Scientist: A tyrosine stands out on a strand of the target, a DUF1471 domain-containing protein from Enterobacterales, facing a helical minibinder.

Target: MRLKKFILPLLILGSYSVNSFAVRAVNSDEGLTKIGTISASGATTLSGLENRLALKAEERGASAYRIISAGGENRLYGVAVIYK

Starting binder: SEEERTIRKIEKTFDRAEKVLKILERLAQDEDAKAQVKAARRLYNDFKDAFRDGKEDPEFDLRVLLRAVRDQLKLLRKGKRELRKYNAEEAANQ

Predicted starting complex, target first:
């Protein structure tokens, strides 16, 4: 019998496009200390959204950020946790 | 105020999302489904933490959070339908 897959749609992670920022995108909070939460909106591309979040994380003195939500159609939004 | 209305809308959406999440927790039967629902619960807690932090941060856009939580609720509802379908197909194949 073939193993049937079940996937919750909210767990599907998008692709990250990493630019030359000091802050790194992470998928896990292991070994990290949370310092806050950030939001961004109005981006027209996923990489534009990622750039805005990375910049805000850097402005807050973070070394890493973890996107917990990203979405939208014509104007993308995102929410991320930031770490020192 | 608009901020107070946005906060109330977020709270209501969280209540709805938690109800669906509790149903998903009951519906998950095999270990893979249970692990995924646990991940969904952890993600829900991340949103709750973001709400707590964002209420105290004038630079955090609570309207973005409201949209994010509404989108999460839609995905949780879809997940519930998909898990019910999956469980029914597994039962039929037994």
């Amino acid at each position: 019998m073939r193993l049937k897959k079940f996937i919750l749609p909210l767990l599907i992670l998008g692709s990250y496009s990493v630019n030359s920022f000091a802050v790194r995108a992470v998928n896990s909070d292991e070994g990290l200390t949370k310092i806050g939460t950030i939001s961004a909106s109005g981006a027209t591309t996923l990489s534009g959204l990622e750039n805005r979040l990375a910049l805000k994380a850097e402005e807050r003195g973070a070394s890493a950020y973890r996107i917990i939500s990203a979405g939208g159609e014509n104007r993308l939004y995102g929410v991320a946790v930031i770490y020192k | 105020s608009e901020e107070e209305r946005t906060i109330r809308k977020i709270e209501k959406t969280f209540d709805r999302a938690e109800k669906v999440l509790k149903i998903l927790e009951r519906l998950a039967q095999d270990e893979d489904a249970k692990a995924q629902v646990k991940a969904a619960r952890r993600l829900y807690n991340d949103f709750k933490d973001a709400f707590r932090d964002g209420k105290e941060d004038p630079e955090f856009d609570l309207r973005v959070l409201l949209r994010a939580v509404r989108d999460q609720l839609k995905l949780l509802r879809k997940g519930k339908r998909e898990l019910r379908k999956y469980n029914a197909e597994e039962a039929a194949n037994q």

Colleague: That is target Tyr77. The structures and binding effects here are all computed, with no experimental test.

Scientist: Binder Gln36, in helix 2, hydrogen-bonds to the backbone of target Phe6 and Leu8 and touches Leu11. Binder Val64, in helix 3, rests on target Ser39 and Tyr77. Does Q36Y+V64L undermine what the starting design does well?

Colleague: Yes, predicted binding weakens. Leu64 reaches further, to target Ala40 and Ser41, but Tyr36 loses the hydrogen bonds and the Leu11 contact. Either edit could be responsible.

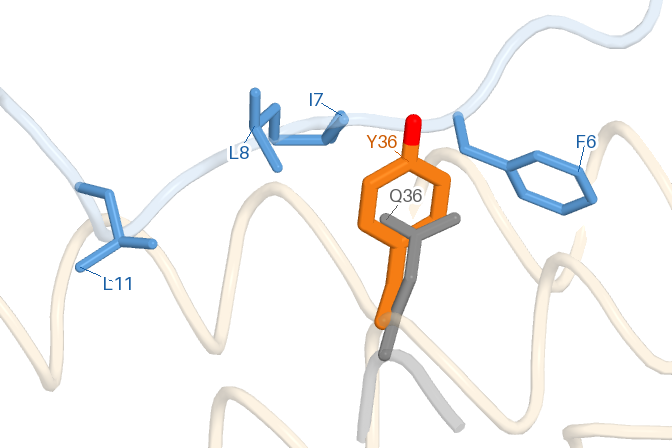
Q36Y near target Phe6, Leu8 and Leu11, with the old side chain gray, the new one orange and the target blue. Here and below, any dashes link polar atoms that lie close in one sampled model; some don't hold up in repeat predictions, and the text doesn't count them.

Scientist: Binder Leu76, in helix 3, leans on target Leu10. Is the L76I variant a stronger binder?

Colleague: No, it is predicted to bind about as well. Isoleucine has no lasting target contact, so that packing seems dispensable. The edit is dropped.

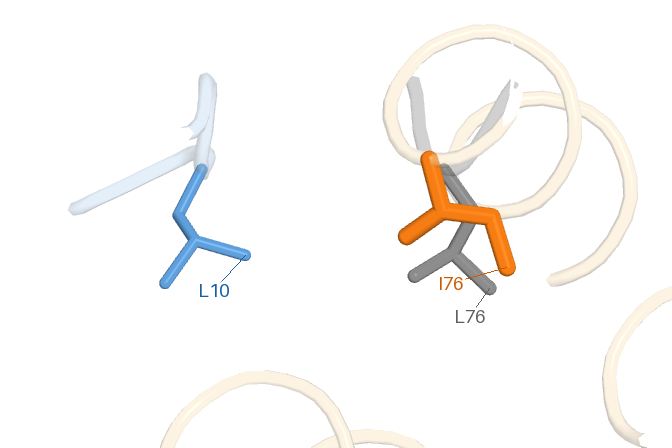
L76I beside target Leu10.

Scientist: Binder Asp53, in helix 2, forms a salt bridge with target Lys34 and a hydrogen bond with Thr37. Binder Ala68, in helix 3, touches target Tyr77. Would D53L+A68N change binding?

Colleague: Yes, it is predicted to be far weaker. Asn68 gains a hydrogen bond to target Ser69, while Leu53 merely packs against target Lys34, Gly36 and Thr37. Losing aspartate's polar partners is a plausible cause, though the edits aren't separated.

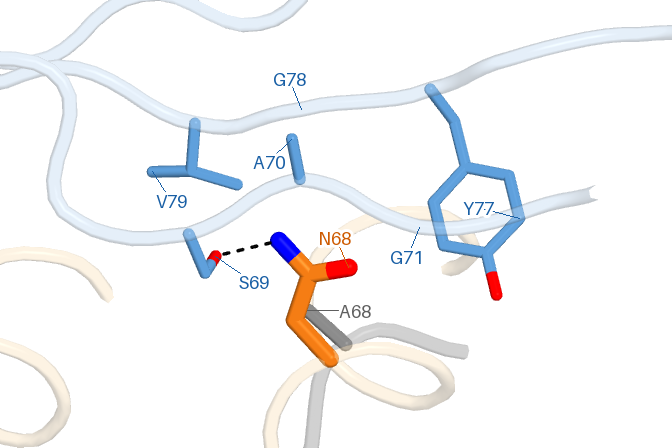
A68N near target Ser69 and Tyr77.

Scientist: Binder Asp71, in helix 3, hydrogen-bonds to target Tyr77, and the terminal Gln94 has no steady contact. Could D71N+Q94N boost binding?

Colleague: Yes, the prediction improves, making this the running best. Asn71 only grazes target Ala70 and Tyr77, Asn94 stays free, and binder Ala68 leaves Tyr77. Those contacts don't explain the gain.

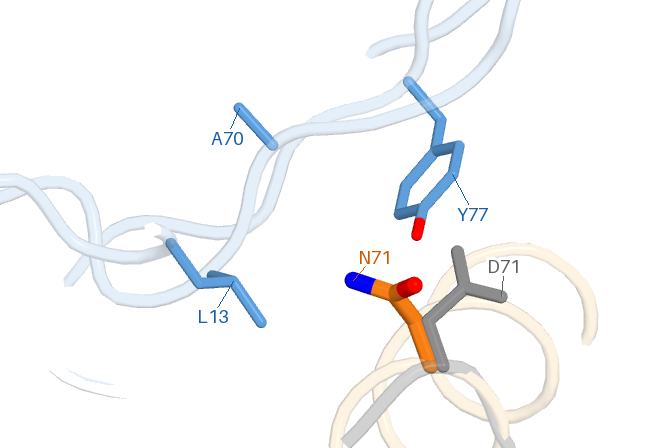
D71N near target Ala70 and Tyr77.

Scientist: In helix 2, binder Ala40 touches target Leu10, while binder Asp46 pairs with target Arg66 and contacts Ile68. Does A40V+D46N make the binder stickier?

Colleague: No, far less sticky in the model, with no reliable pose. Neutral asparagine cannot keep a salt bridge, and branched valine suits helices less than alanine, so either might contribute.

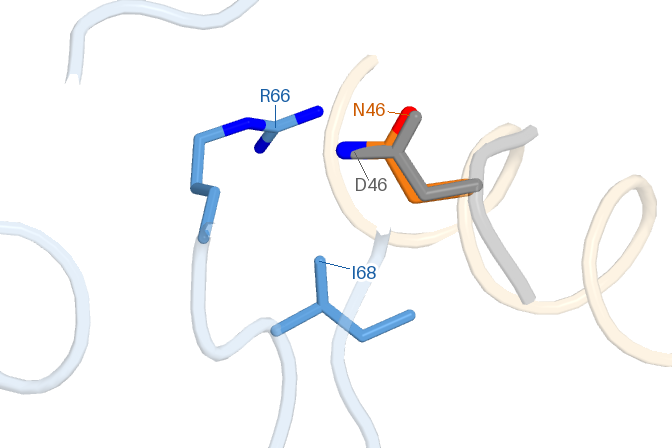
D46N near target Arg66 and Ile68.

Scientist: Binder Ala33, in helix 2, just brushes target Phe6. Does A33N undermine the running best?

Colleague: No, predicted binding keeps pace. Binder Asn33 and Glu82 now both lie against that ring, apparently to little benefit, and the edit isn't kept.

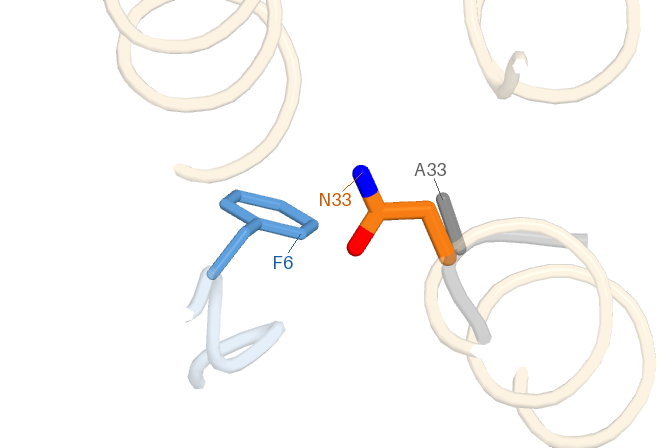
A33N beside target Phe6.

Scientist: Binder Leu75, in helix 3, sits against target Leu10. Is the L75E variant a stronger binder?

Colleague: No, it is predicted to be much weaker, and its placement is uncertain. A charge beside that hydrophobic loop may unsettle this particular pose.

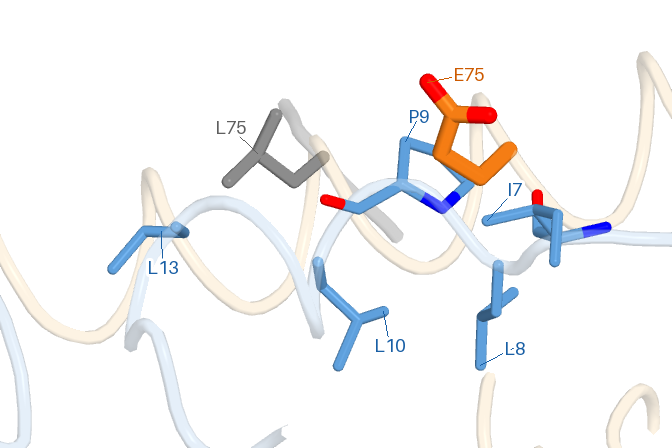
L75E laid onto the earlier design's pose, near target Pro9 and Leu10.

Scientist: Binder Glu59, in the loop between helices 2 and 3, grazes target Ser39. Would E59P alter binding?

Colleague: Yes, computed binding weakens. Pro59 has no steady contact, and binder Ala40 leaves target Leu10, although binder Tyr86 gains target Lys5. Proline may constrain the loop unfavorably.

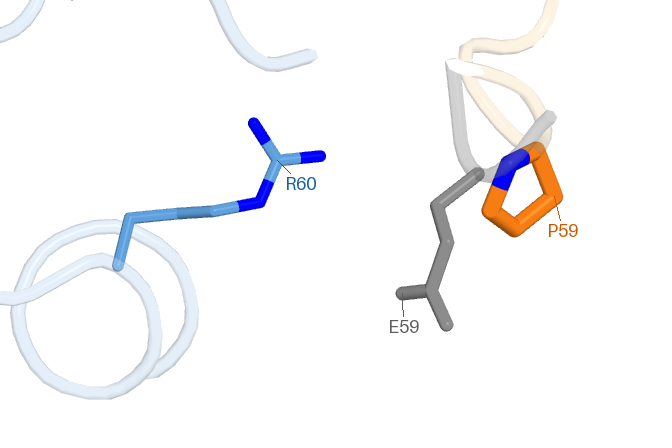
E59P near target Arg60.

Scientist: Binder Glu56, in helix 2, has no steady contact, and binder Leu75 still meets target Leu10. Could E56K+L75E boost binding?

Colleague: Yes, predicted binding rises, and this becomes the running best. The pose shifts: Glu75 skims target Phe6 and Ile7, binder Gln36 releases target Leu8, and binder Ala40 leaves target Leu10. Since L75E alone fares so badly, Lys56 seems to change what is tolerated. It makes no steady contact itself, so how remains unclear.

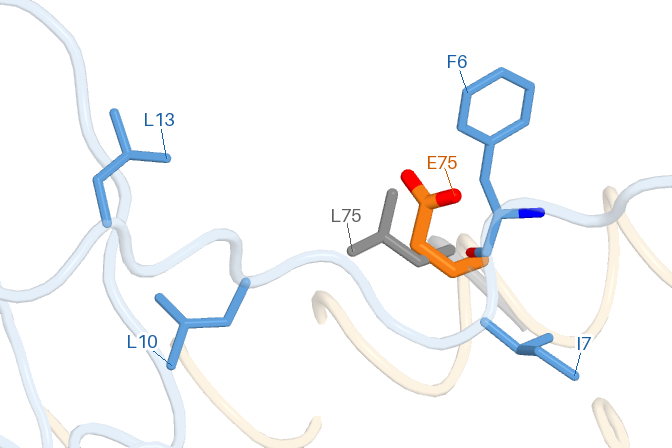
L75E near target Phe6, Ile7 and Leu10.

Scientist: In helix 3, binder Arg67 lies against target Tyr77, and binder Glu82 lightly touches target Lys4 and Phe6. Does R67P+E82Q make the binder stickier?

Colleague: No, predicted binding falls sharply. Pro67 still meets Tyr77 and Gln82 rests on Phe6, but the pose moves and binder Asp53 loses its hydrogen bond to target Thr37. Proline may distort the helix, though its effect isn't isolated.

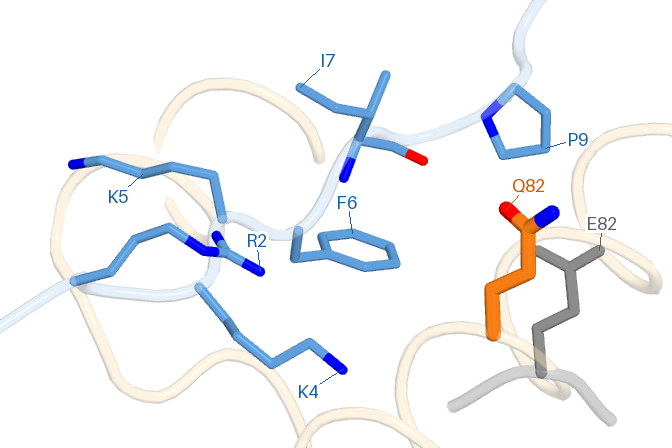
E82Q near target Lys4 and Phe6.

Scientist: Binder Arg16, in helix 1, has no stable target contact. Does R16E undermine the running best?

Colleague: No, it keeps pace in the prediction and isn't retained. Binder Leu24, Val37 and Leu83 pick up target Phe6, but Glu16 remains distant, probably why reversing the charge matters little.

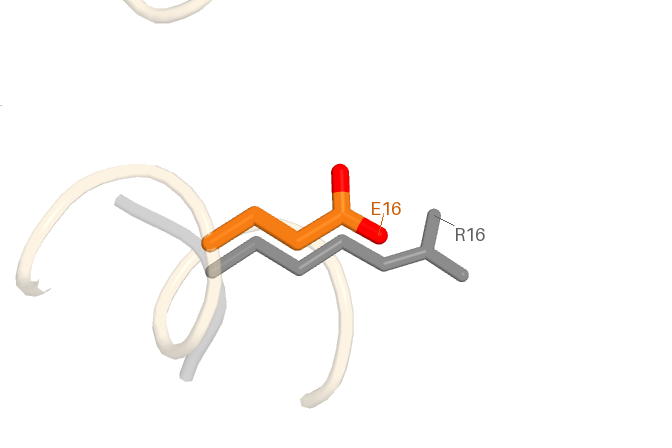
R16E, with no target residue close enough to draw.

Scientist: Binder Phe47, in helix 2, covers target Ile68 and Ser69. Is the F47L variant a stronger binder?

Colleague: Yes, it is predicted to be stronger and becomes the running best. Leu47 keeps only Ile68, while binder Gln36 and Arg67 gain hydrogen bonds to the backbone of target Ile7 and Arg75, respectively. A smaller hydrophobic side chain may let the helices settle better.

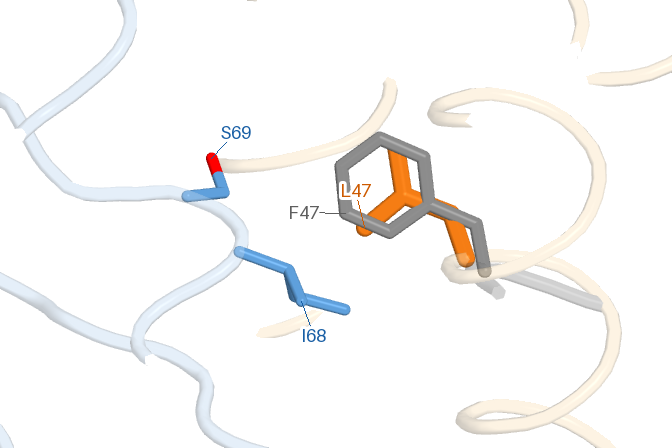
F47L beside target Ile68 and Ser69.

Scientist: Binder Ala33 now brushes target Leu3, and binder Arg67 holds the target's Arg75 backbone and Tyr77. Would A33V+R67P change binding?

Colleague: Yes, modeled binding weakens. Val33 meets target Phe6, and Pro67 trades the Arg75 bond for one between its own backbone and Tyr77. Binder Asp53 again loses its bond to target Thr37. Both variants with Pro67 suffer, which casts suspicion on proline without proving it responsible.

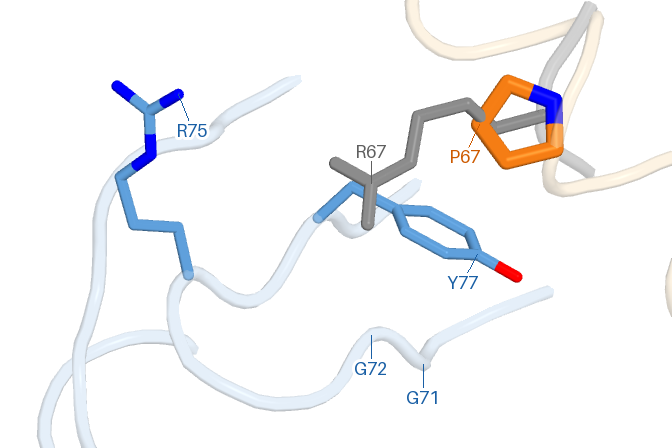
R67P near target Arg75 and Tyr77.

Scientist: Neither binder Asp32, in helix 2, nor the terminal Asn94 holds on to the target. Could D32S+N94Q boost binding?

Colleague: No, predicted binding stays level, so neither is kept. Both positions remain free, and binder Gln36 loses its bond to target Ile7 without evident cost. Restoring Gln94 so harmlessly hints that D71N drives the earlier gain.

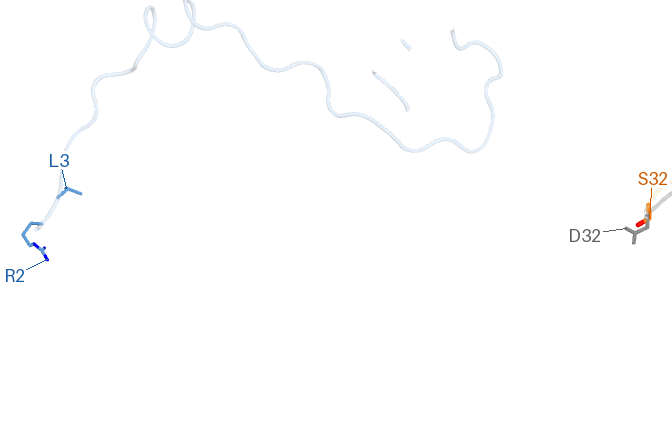
D32S near target Arg2 and Leu3.

Scientist: Binder Asp49, in helix 2, makes glancing contact with target Lys34. Does D49K make the binder stickier?

Colleague: No, it is predicted to be far less sticky, with no dependable pose. Another positive charge may repel Lys34, so even a marginal contact could matter electrostatically.

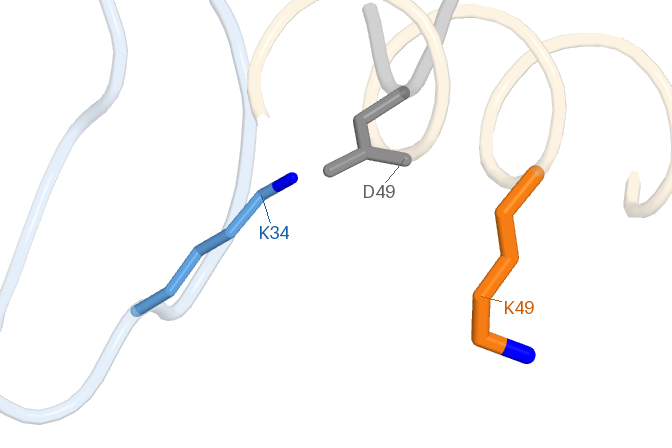
D49K laid onto the earlier design's pose, near target Lys34.

Scientist: Binder Val64 still sits between target Ser39 and Tyr77. Does V64F undermine the running best?

Colleague: Yes, predicted binding drops greatly. Phe64 keeps Tyr77 but exchanges Ser39 for target Ser41, and binder Arg67 loses its bond to target Arg75. The ring is probably too bulky, consistent with the setback in the variant carrying Leu64.

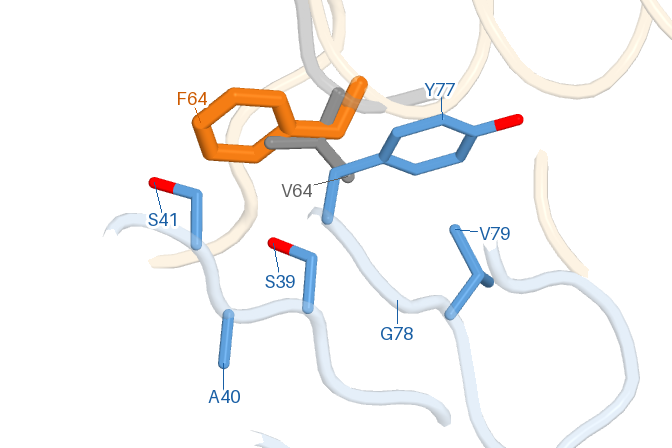
V64F near target Ser39, Ser41 and Tyr77.

Scientist: Which design is best overall?

Colleague: The one carrying F47L+E56K+D71N+L75E+Q94N. It is predicted to bind far better than the start, with a confidently modeled interface.

Final binder: SEEERTIRKIEKTFDRAEKVLKILERLAQDEDAKAQVKAARRLYNDLKDAFRDGKKDPEFDLRVLLRAVRNQLKELRKGKRELRKYNAEEAANN

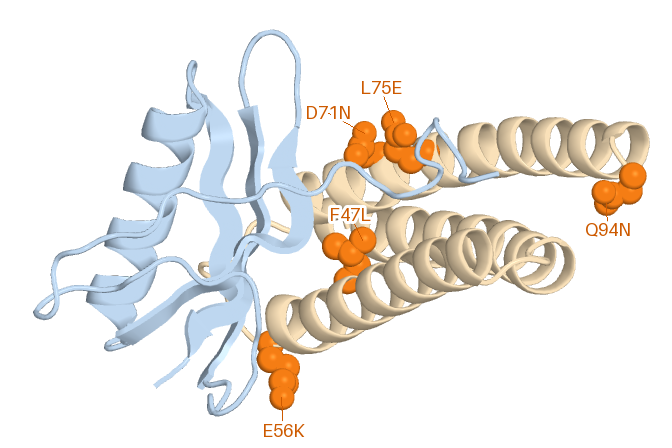
The final complex, with the target pale blue, the binder pale orange and the changed side chains as orange spheres.

Scientist: What does this target want from a binder?

Colleague: The predictions favor modestly sized hydrophobic side chains against its strands: binder Leu47 on target Ile68, and binder Val64 on target Ser39 and Tyr77, with binder Arg67 alongside. Binder Leu43 also covers Ile68, and binder Phe60 spans target Thr37 to Ser39 and Val79, though neither is varied.

Acidic residues meet the target's positive charges: binder Asp46 pairs with target Arg66, binder Asp53 with target Lys34, and binder Asp57 with target Arg60. Neutral asparagine appears preferable at binder position 71, and Glu75 is favored only alongside Lys56. Extra packing on target Phe6 shows no clear benefit.

The predictions argue against bulk at binder position 64, lysine at 49 and proline at 59. Less certainly, since these come from paired edits, they discourage proline at 67 and removing the charges at 46 and 53.